Refining a minibinder against a Ubiquitin Mut7-C domain-containing protein

A tyrosine on a strand near the end of the target's chain offered a binder both an aromatic ring to lean against and a hydroxyl group for hydrogen bonding. It shared the site with nonpolar side chains, several basic residues and a glycine-rich tail. The target was a Ubiquitin Mut7-C domain-containing protein from an unclassified Halodesulfovibrio, and the binder was a helical miniprotein of 79 residues. None of these designs was made or assayed; their structures and binding alike were computed.

The target sequence, possibly one domain of the protein, was: MPVTITCKGLPSWPKEPVTIIIEQGWTIAETLELAGITKKKHGIMAIVNGKLCLLSTQLNSHDNLTIYPRMGGG

The starting binder was: SAFREMLVNILENMVSAMANGYEKDLGEMIQIVARNLSKKEFREFISVLEEKREEFKKEISESEIDELKSMLEKAKAAQ

Modelled complex:
Amino acid sequence: MPVTITCKGLPSWPKEPVTIIIEQGWTIAETLELAGITKKKHGIMAIVNGKLCLLSTQLNSHDNLTIYPRMGGG
Amino acid sequence: SAFREMLVNILENMVSAMANGYEKDLGEMIQIVARNLSKKEFREFISVLEEKREEFKKEISESEIDELKSMLEKAKAAQ
């Protein structure tokens, strides 16, 4: 199931949207970790298809995920 | 609650963005919150901002916290 991830703010994060293949039942938090984007569960604001979501929310095929970090922290 | 923890995380992100000059990303997050939260949820969001004001003053000035609150209220009113 393809999901597009747009990462905001941090220079260490991908500058362009990344498409990854997920399995059914994957949450936002699991997807970010398995994609190698972040293991953090705190300080991440997540938006799926324009809607604010908890990191425990399960993703669906063709979802558009945007994430914002704590933008000043190391 | 998980929902309240999400609100706290969003506020922390906004304060950090303001402190470090991420004005475009801050504006985007403000619009997302204004669009996504109900009037009741937004009131809770502002209440959490006020509850944590002394903590946030460690990162940005009092006037910057007031400016953030003003930007949020203006964005919500425009919905």

In the starting model, the binder's first helix ran past target L54, G43 and the tail, while its second helix covered target M45, I47, L52 and the tyrosine, Y68. Each step made one or two substitutions in the best design so far, called the incumbent.

Step 1, E28->Y in the second helix, was predicted to impair binding severely. The glutamate had formed a salt bridge with target K8 and a hydrogen bond with target Y68. With tyrosine there, the binder could not be placed reliably on the target. A bulky neutral ring presumably could not replace the charge pairing, and the starting design remained the incumbent.

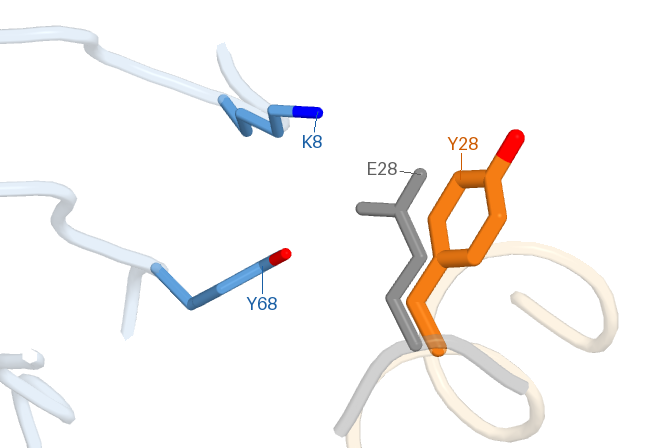
Binder E28->Y beside target K8 and Y68, with the old side chain in gray, the new one in orange and target residues in blue. These views use one predicted model apiece and draw its polar contacts as dashes; the text counts only contacts that most of the models share.

Step 2 combined E12->D and N20->Y in the first helix, and predicted affinity was higher. E12 had only grazed target R70, whereas the shorter aspartate rested against target H42. N20 had met target G72, and the tyrosine reached G73 as well. Glycines leave the backbone exposed, which may suit a flat ring, but neither substitution could be credited alone. Both were carried forward.

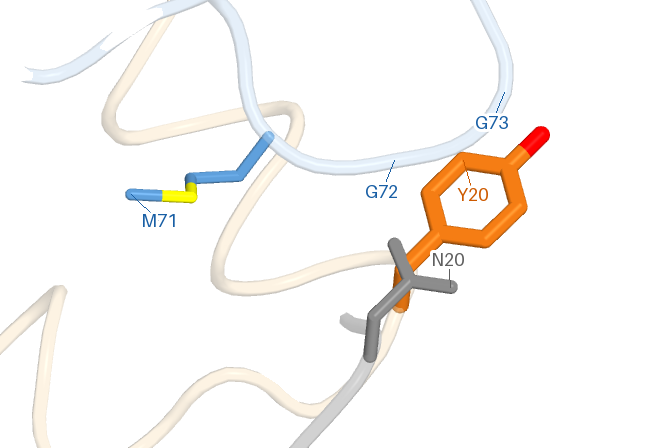
Binder N20->Y with target M71, G72 and G73.

In step 3, I10->T in the first helix and D25->Y in the second sent computed binding sharply down. I10 had touched target M45 and L52, but threonine reached only M45. The tyrosine kept the aspartate's contact with target M71 and added K8, G9 and Y68. That broader footprint did not rescue the pair, which was discarded.

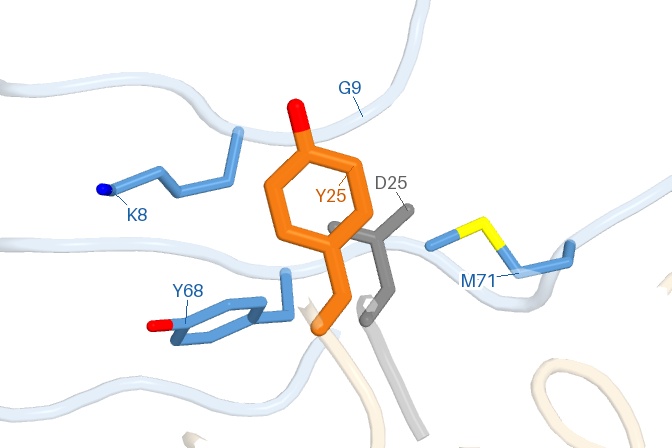
Binder D25->Y with target K8, G9, Y68 and M71.

Step 4 paired I10->T with E50->D in the third helix and was expected to reduce affinity greatly. Position 50 had no lasting contact with the target in either form, while T10 again lost target L52. The shared threonine was therefore the likeliest cause in both steps, being smaller and more polar than isoleucine on a nonpolar patch, although it was never tried alone.

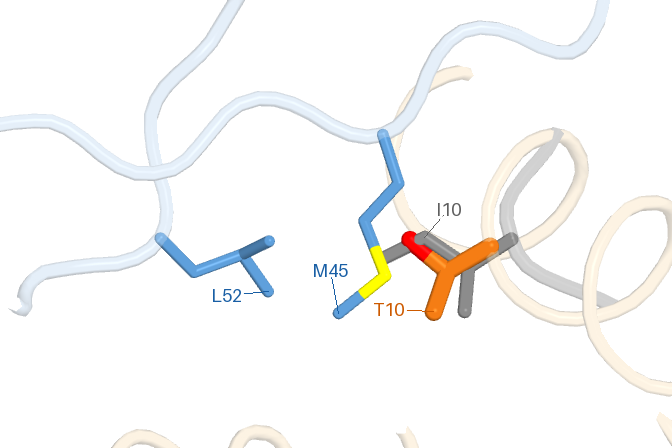
Binder I10->T with target M45 and L52.

With M6->H in the first helix, step 5 gave a lower predicted affinity. Both side chains lay against target L54, but binder A2 lost its contact with that leucine. A flexible, nonpolar methionine probably fitted there better than a rigid, polar imidazole, and M6 was retained.

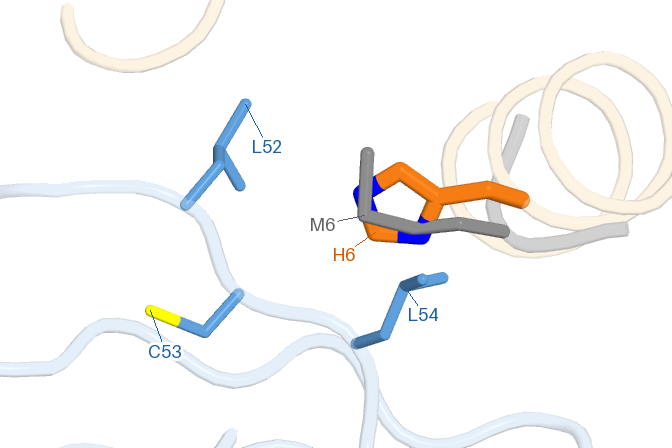
Binder M6->H with target L52, C53 and L54.

Step 6, Y22->K in the loop after the first helix, left computed binding about the same. The tyrosine had touched target M71 and G72, and lysine kept only M71. Its hydrocarbon stem may have stood in for the ring. The incumbent stayed as it was.

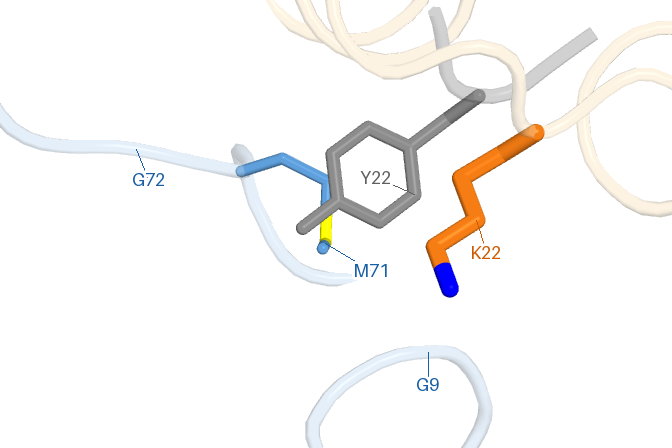
Binder Y22->K with target G9, M71 and G72.

Step 7 introduced D12->T and E28->Q, which together were predicted to impair binding severely. D12 had adjoined target H42, and E28 had linked target K8 and Y68, but the variant yielded no trustworthy arrangement to compare. Glutamine has nearly the shape of glutamate without the charge, so this result and step 1 both pointed to the salt bridge. A contribution from T12 could not be excluded.

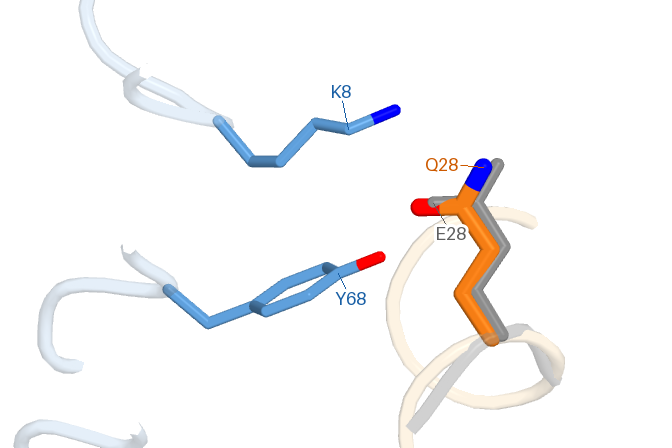
Binder E28->Q, with the variant overlaid on the earlier design's pose, beside target K8 and Y68.

Computed binding went down in step 8, which made N13->D in the first helix and E59->R in the third. N13 had hydrogen bonded to the backbone of target G43, Y68, P69 and M71. Aspartate gave up those bonds and paired with target R70, while position 59 lost its own salt bridge to that arginine. A carboxylate near backbone carbonyls, or the charge reversal at 59, might have been responsible. Neither substitution was kept.

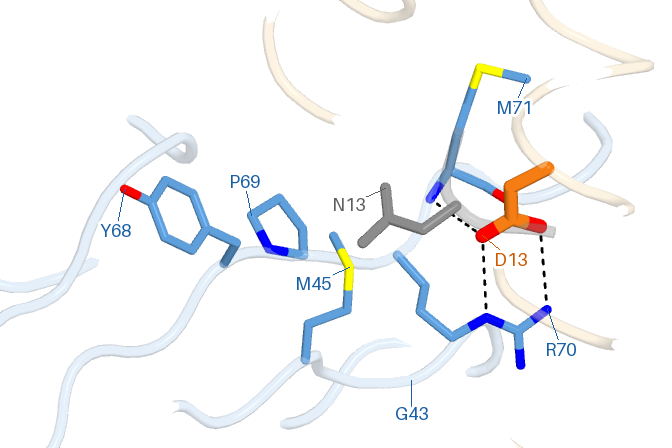
Binder N13->D with target G43, M45, Y68, P69, R70 and M71.

Step 9, N13->A, was predicted to improve binding. Alanine made none of the asparagine's hydrogen bonds and only brushed the surrounding target residues. Along the same helix, however, binder M6 gained contact with target C53, binder N9 with target H42, and binder S16 with target M71. The small, helix-favoring residue may have let the helix settle more comfortably. A polar group also pays to shed water on burial, so the old bonds may have earned little. This design became the incumbent.

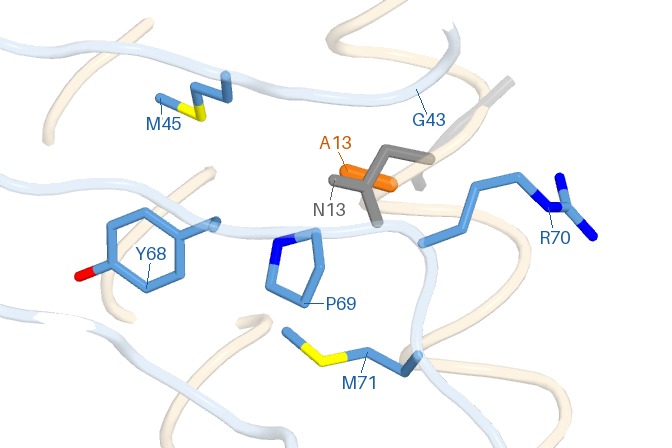
Binder N13->A with target G43, M45, Y68, P69, R70 and M71.

In step 10, A13->L and N36->I lowered predicted affinity. Leucine pressed against target G43, I44, M45, P69 and R70, while binder S16 and A17 lost packing against target M71, suggesting that the extra bulk displaced the helix. In the second helix, isoleucine still touched target K51 and L52 but lacked the asparagine's hydrogen bonds to the backbone of target G50 and L52. Either change could have been costly, and both were dropped.

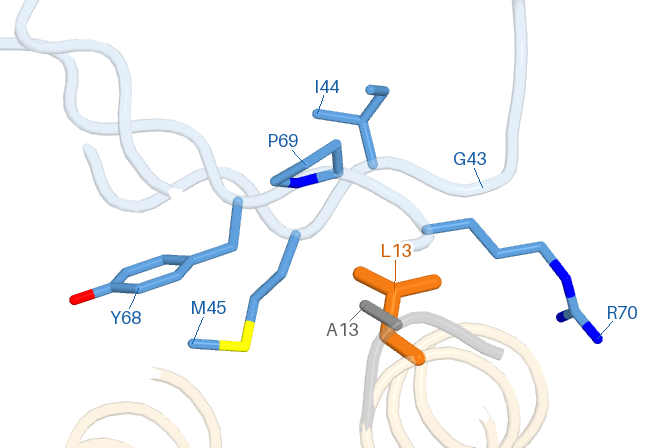
Binder A13->L with target G43, I44, M45, Y68, P69 and R70.

Step 11, I10->E, was expected to reduce affinity greatly. Glutamate touched target M45 and L52 just as isoleucine had, and binder D12 even gained a salt bridge with target R70. The likely penalty was the burial of a charge against nonpolar side chains. Together with the threonine variants, this argued that position 10 needed hydrophobic character as well as reach.

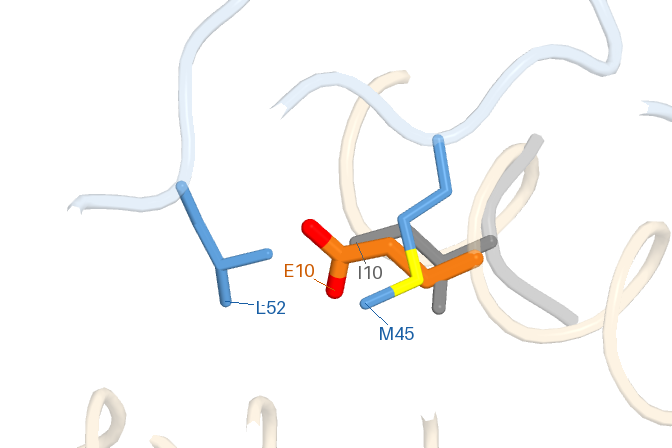
Binder I10->E with target M45 and L52.

Predicted affinity hardly moved in step 12, N9->D in the first helix. Aspartate lost the hydrogen bond to target H42 but stayed against H42 and G43 and still bonded to the G43 backbone. The bond to the histidine thus appeared dispensable, though the incumbent kept N9.

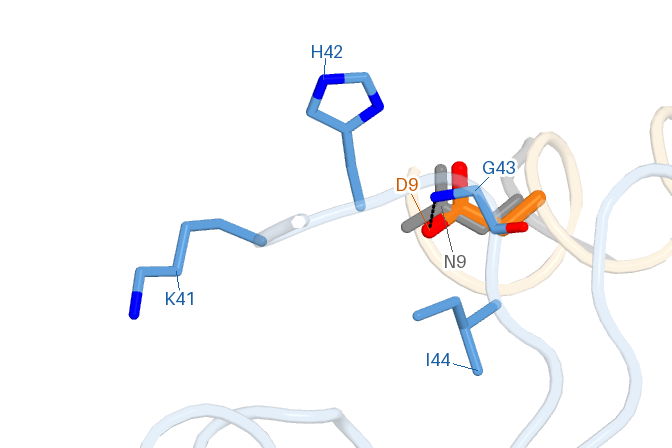
Binder N9->D with target K41, H42, G43 and I44.

Step 13, I32->Y in the second helix, also made little difference to computed binding. Isoleucine had covered target M45, I47, L52 and Y68, and tyrosine exchanged L52 for G50 while holding the rest. The patch seemed to have room for a ring without rewarding it, and I32 stayed.

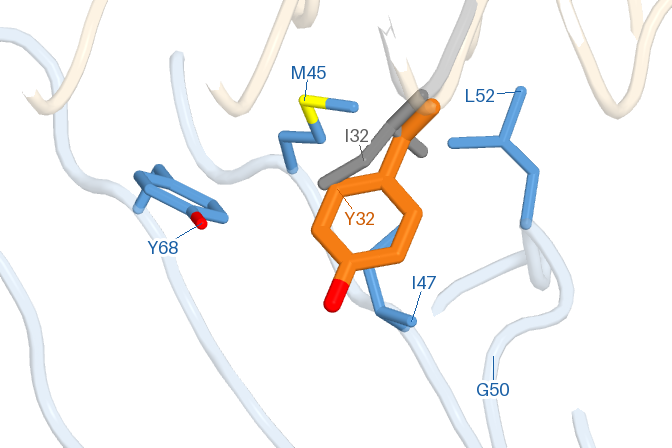
Binder I32->Y with target M45, I47, G50, L52 and Y68.

In step 14, F3->W near the start of the first helix left predicted affinity essentially unchanged. Both rings merely skimmed target L54, so the larger one probably buried little additional surface. It was not adopted.

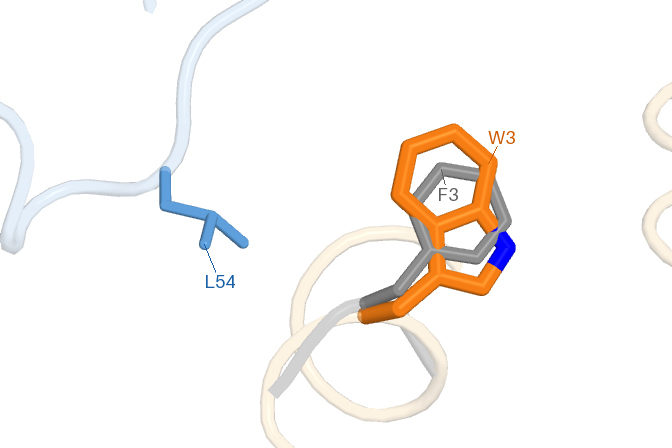
Binder F3->W with target L54.

Step 15, Y20->F, had no appreciable effect on computed binding. Removing the hydroxyl cost the contact with target G73 but preserved those with M71 and G72. Whatever this position contributed seemed to come mainly from the ring, and the incumbent retained tyrosine.

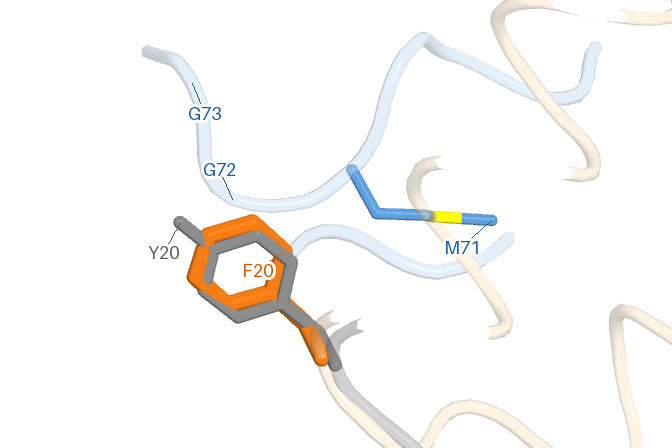
Binder Y20->F with target M71, G72 and G73.

Step 16 joined Y22->K with N36->Q, and expected affinity stayed level. Lysine again held target M71, this time giving up target G9. Unlike the isoleucine of step 10, glutamine preserved the hydrogen bonds to the backbone of target G50 and L52, consistent with an amide of either length suiting that loop. The pair was not carried forward.

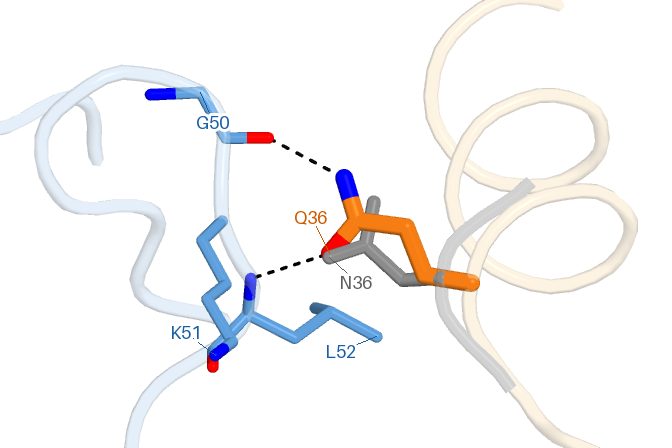
Binder N36->Q with target G50, K51 and L52.

Step 17, A2->F in the first helix with L37->W in the loop after the second, was predicted to impair binding. Position 2 still touched target L54 and position 37 still touched target L52, so the contacts did not explain the decline. Neither larger side chain found a new partner.

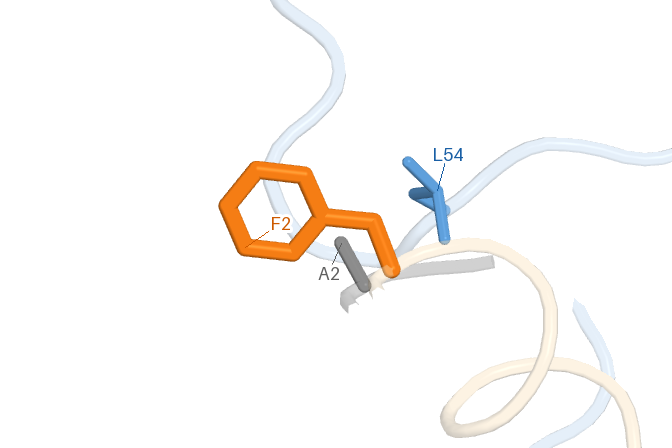
Binder A2->F with target L54.

The best design overall was the incumbent from step 9, carrying E12->D, N13->A and N20->Y. Its predicted binding was far better than that of the starting design, and its interface was modelled with confidence.

Its sequence was: SAFREMLVNILDAMVSAMAYGYEKDLGEMIQIVARNLSKKEFREFISVLEEKREEFKKEISESEIDELKSMLEKAKAAQ

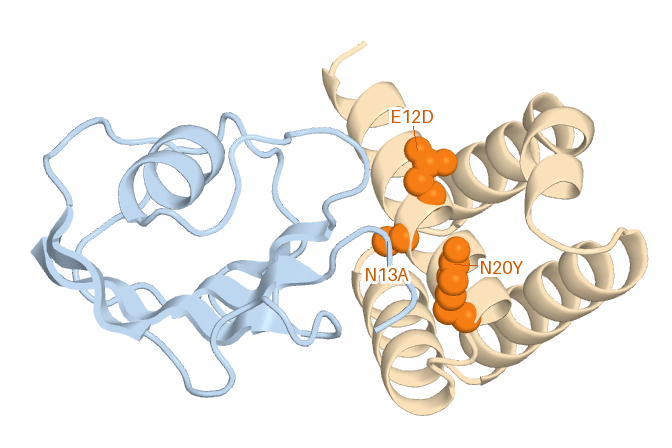
The final complex, with the target in pale blue, the binder in pale orange and the side chains that differ from the start as orange spheres.

For this target, the predictions favored above all a hydrophobic side chain at binder position 10, against target M45 and L52, and a glutamate at binder position 28, beside target K8 and Y68. They also favored a small alanine at binder position 13, and methionine over histidine at position 6, next to target L54. With less certainty, they supported an aromatic ring at binder position 20 along the glycine tail, an aspartate at 12 near target H42, an amide at 36 for the backbone of target G50 and L52, and an acid at 59 facing target R70. Binder positions 3, 9, 22 and 32 tolerated the replacements tried. The changes to avoid were polarity or charge at position 10 and loss of the negative charge at 28, along with, on the evidence of paired substitutions only, added bulk at 2, 13 and 37.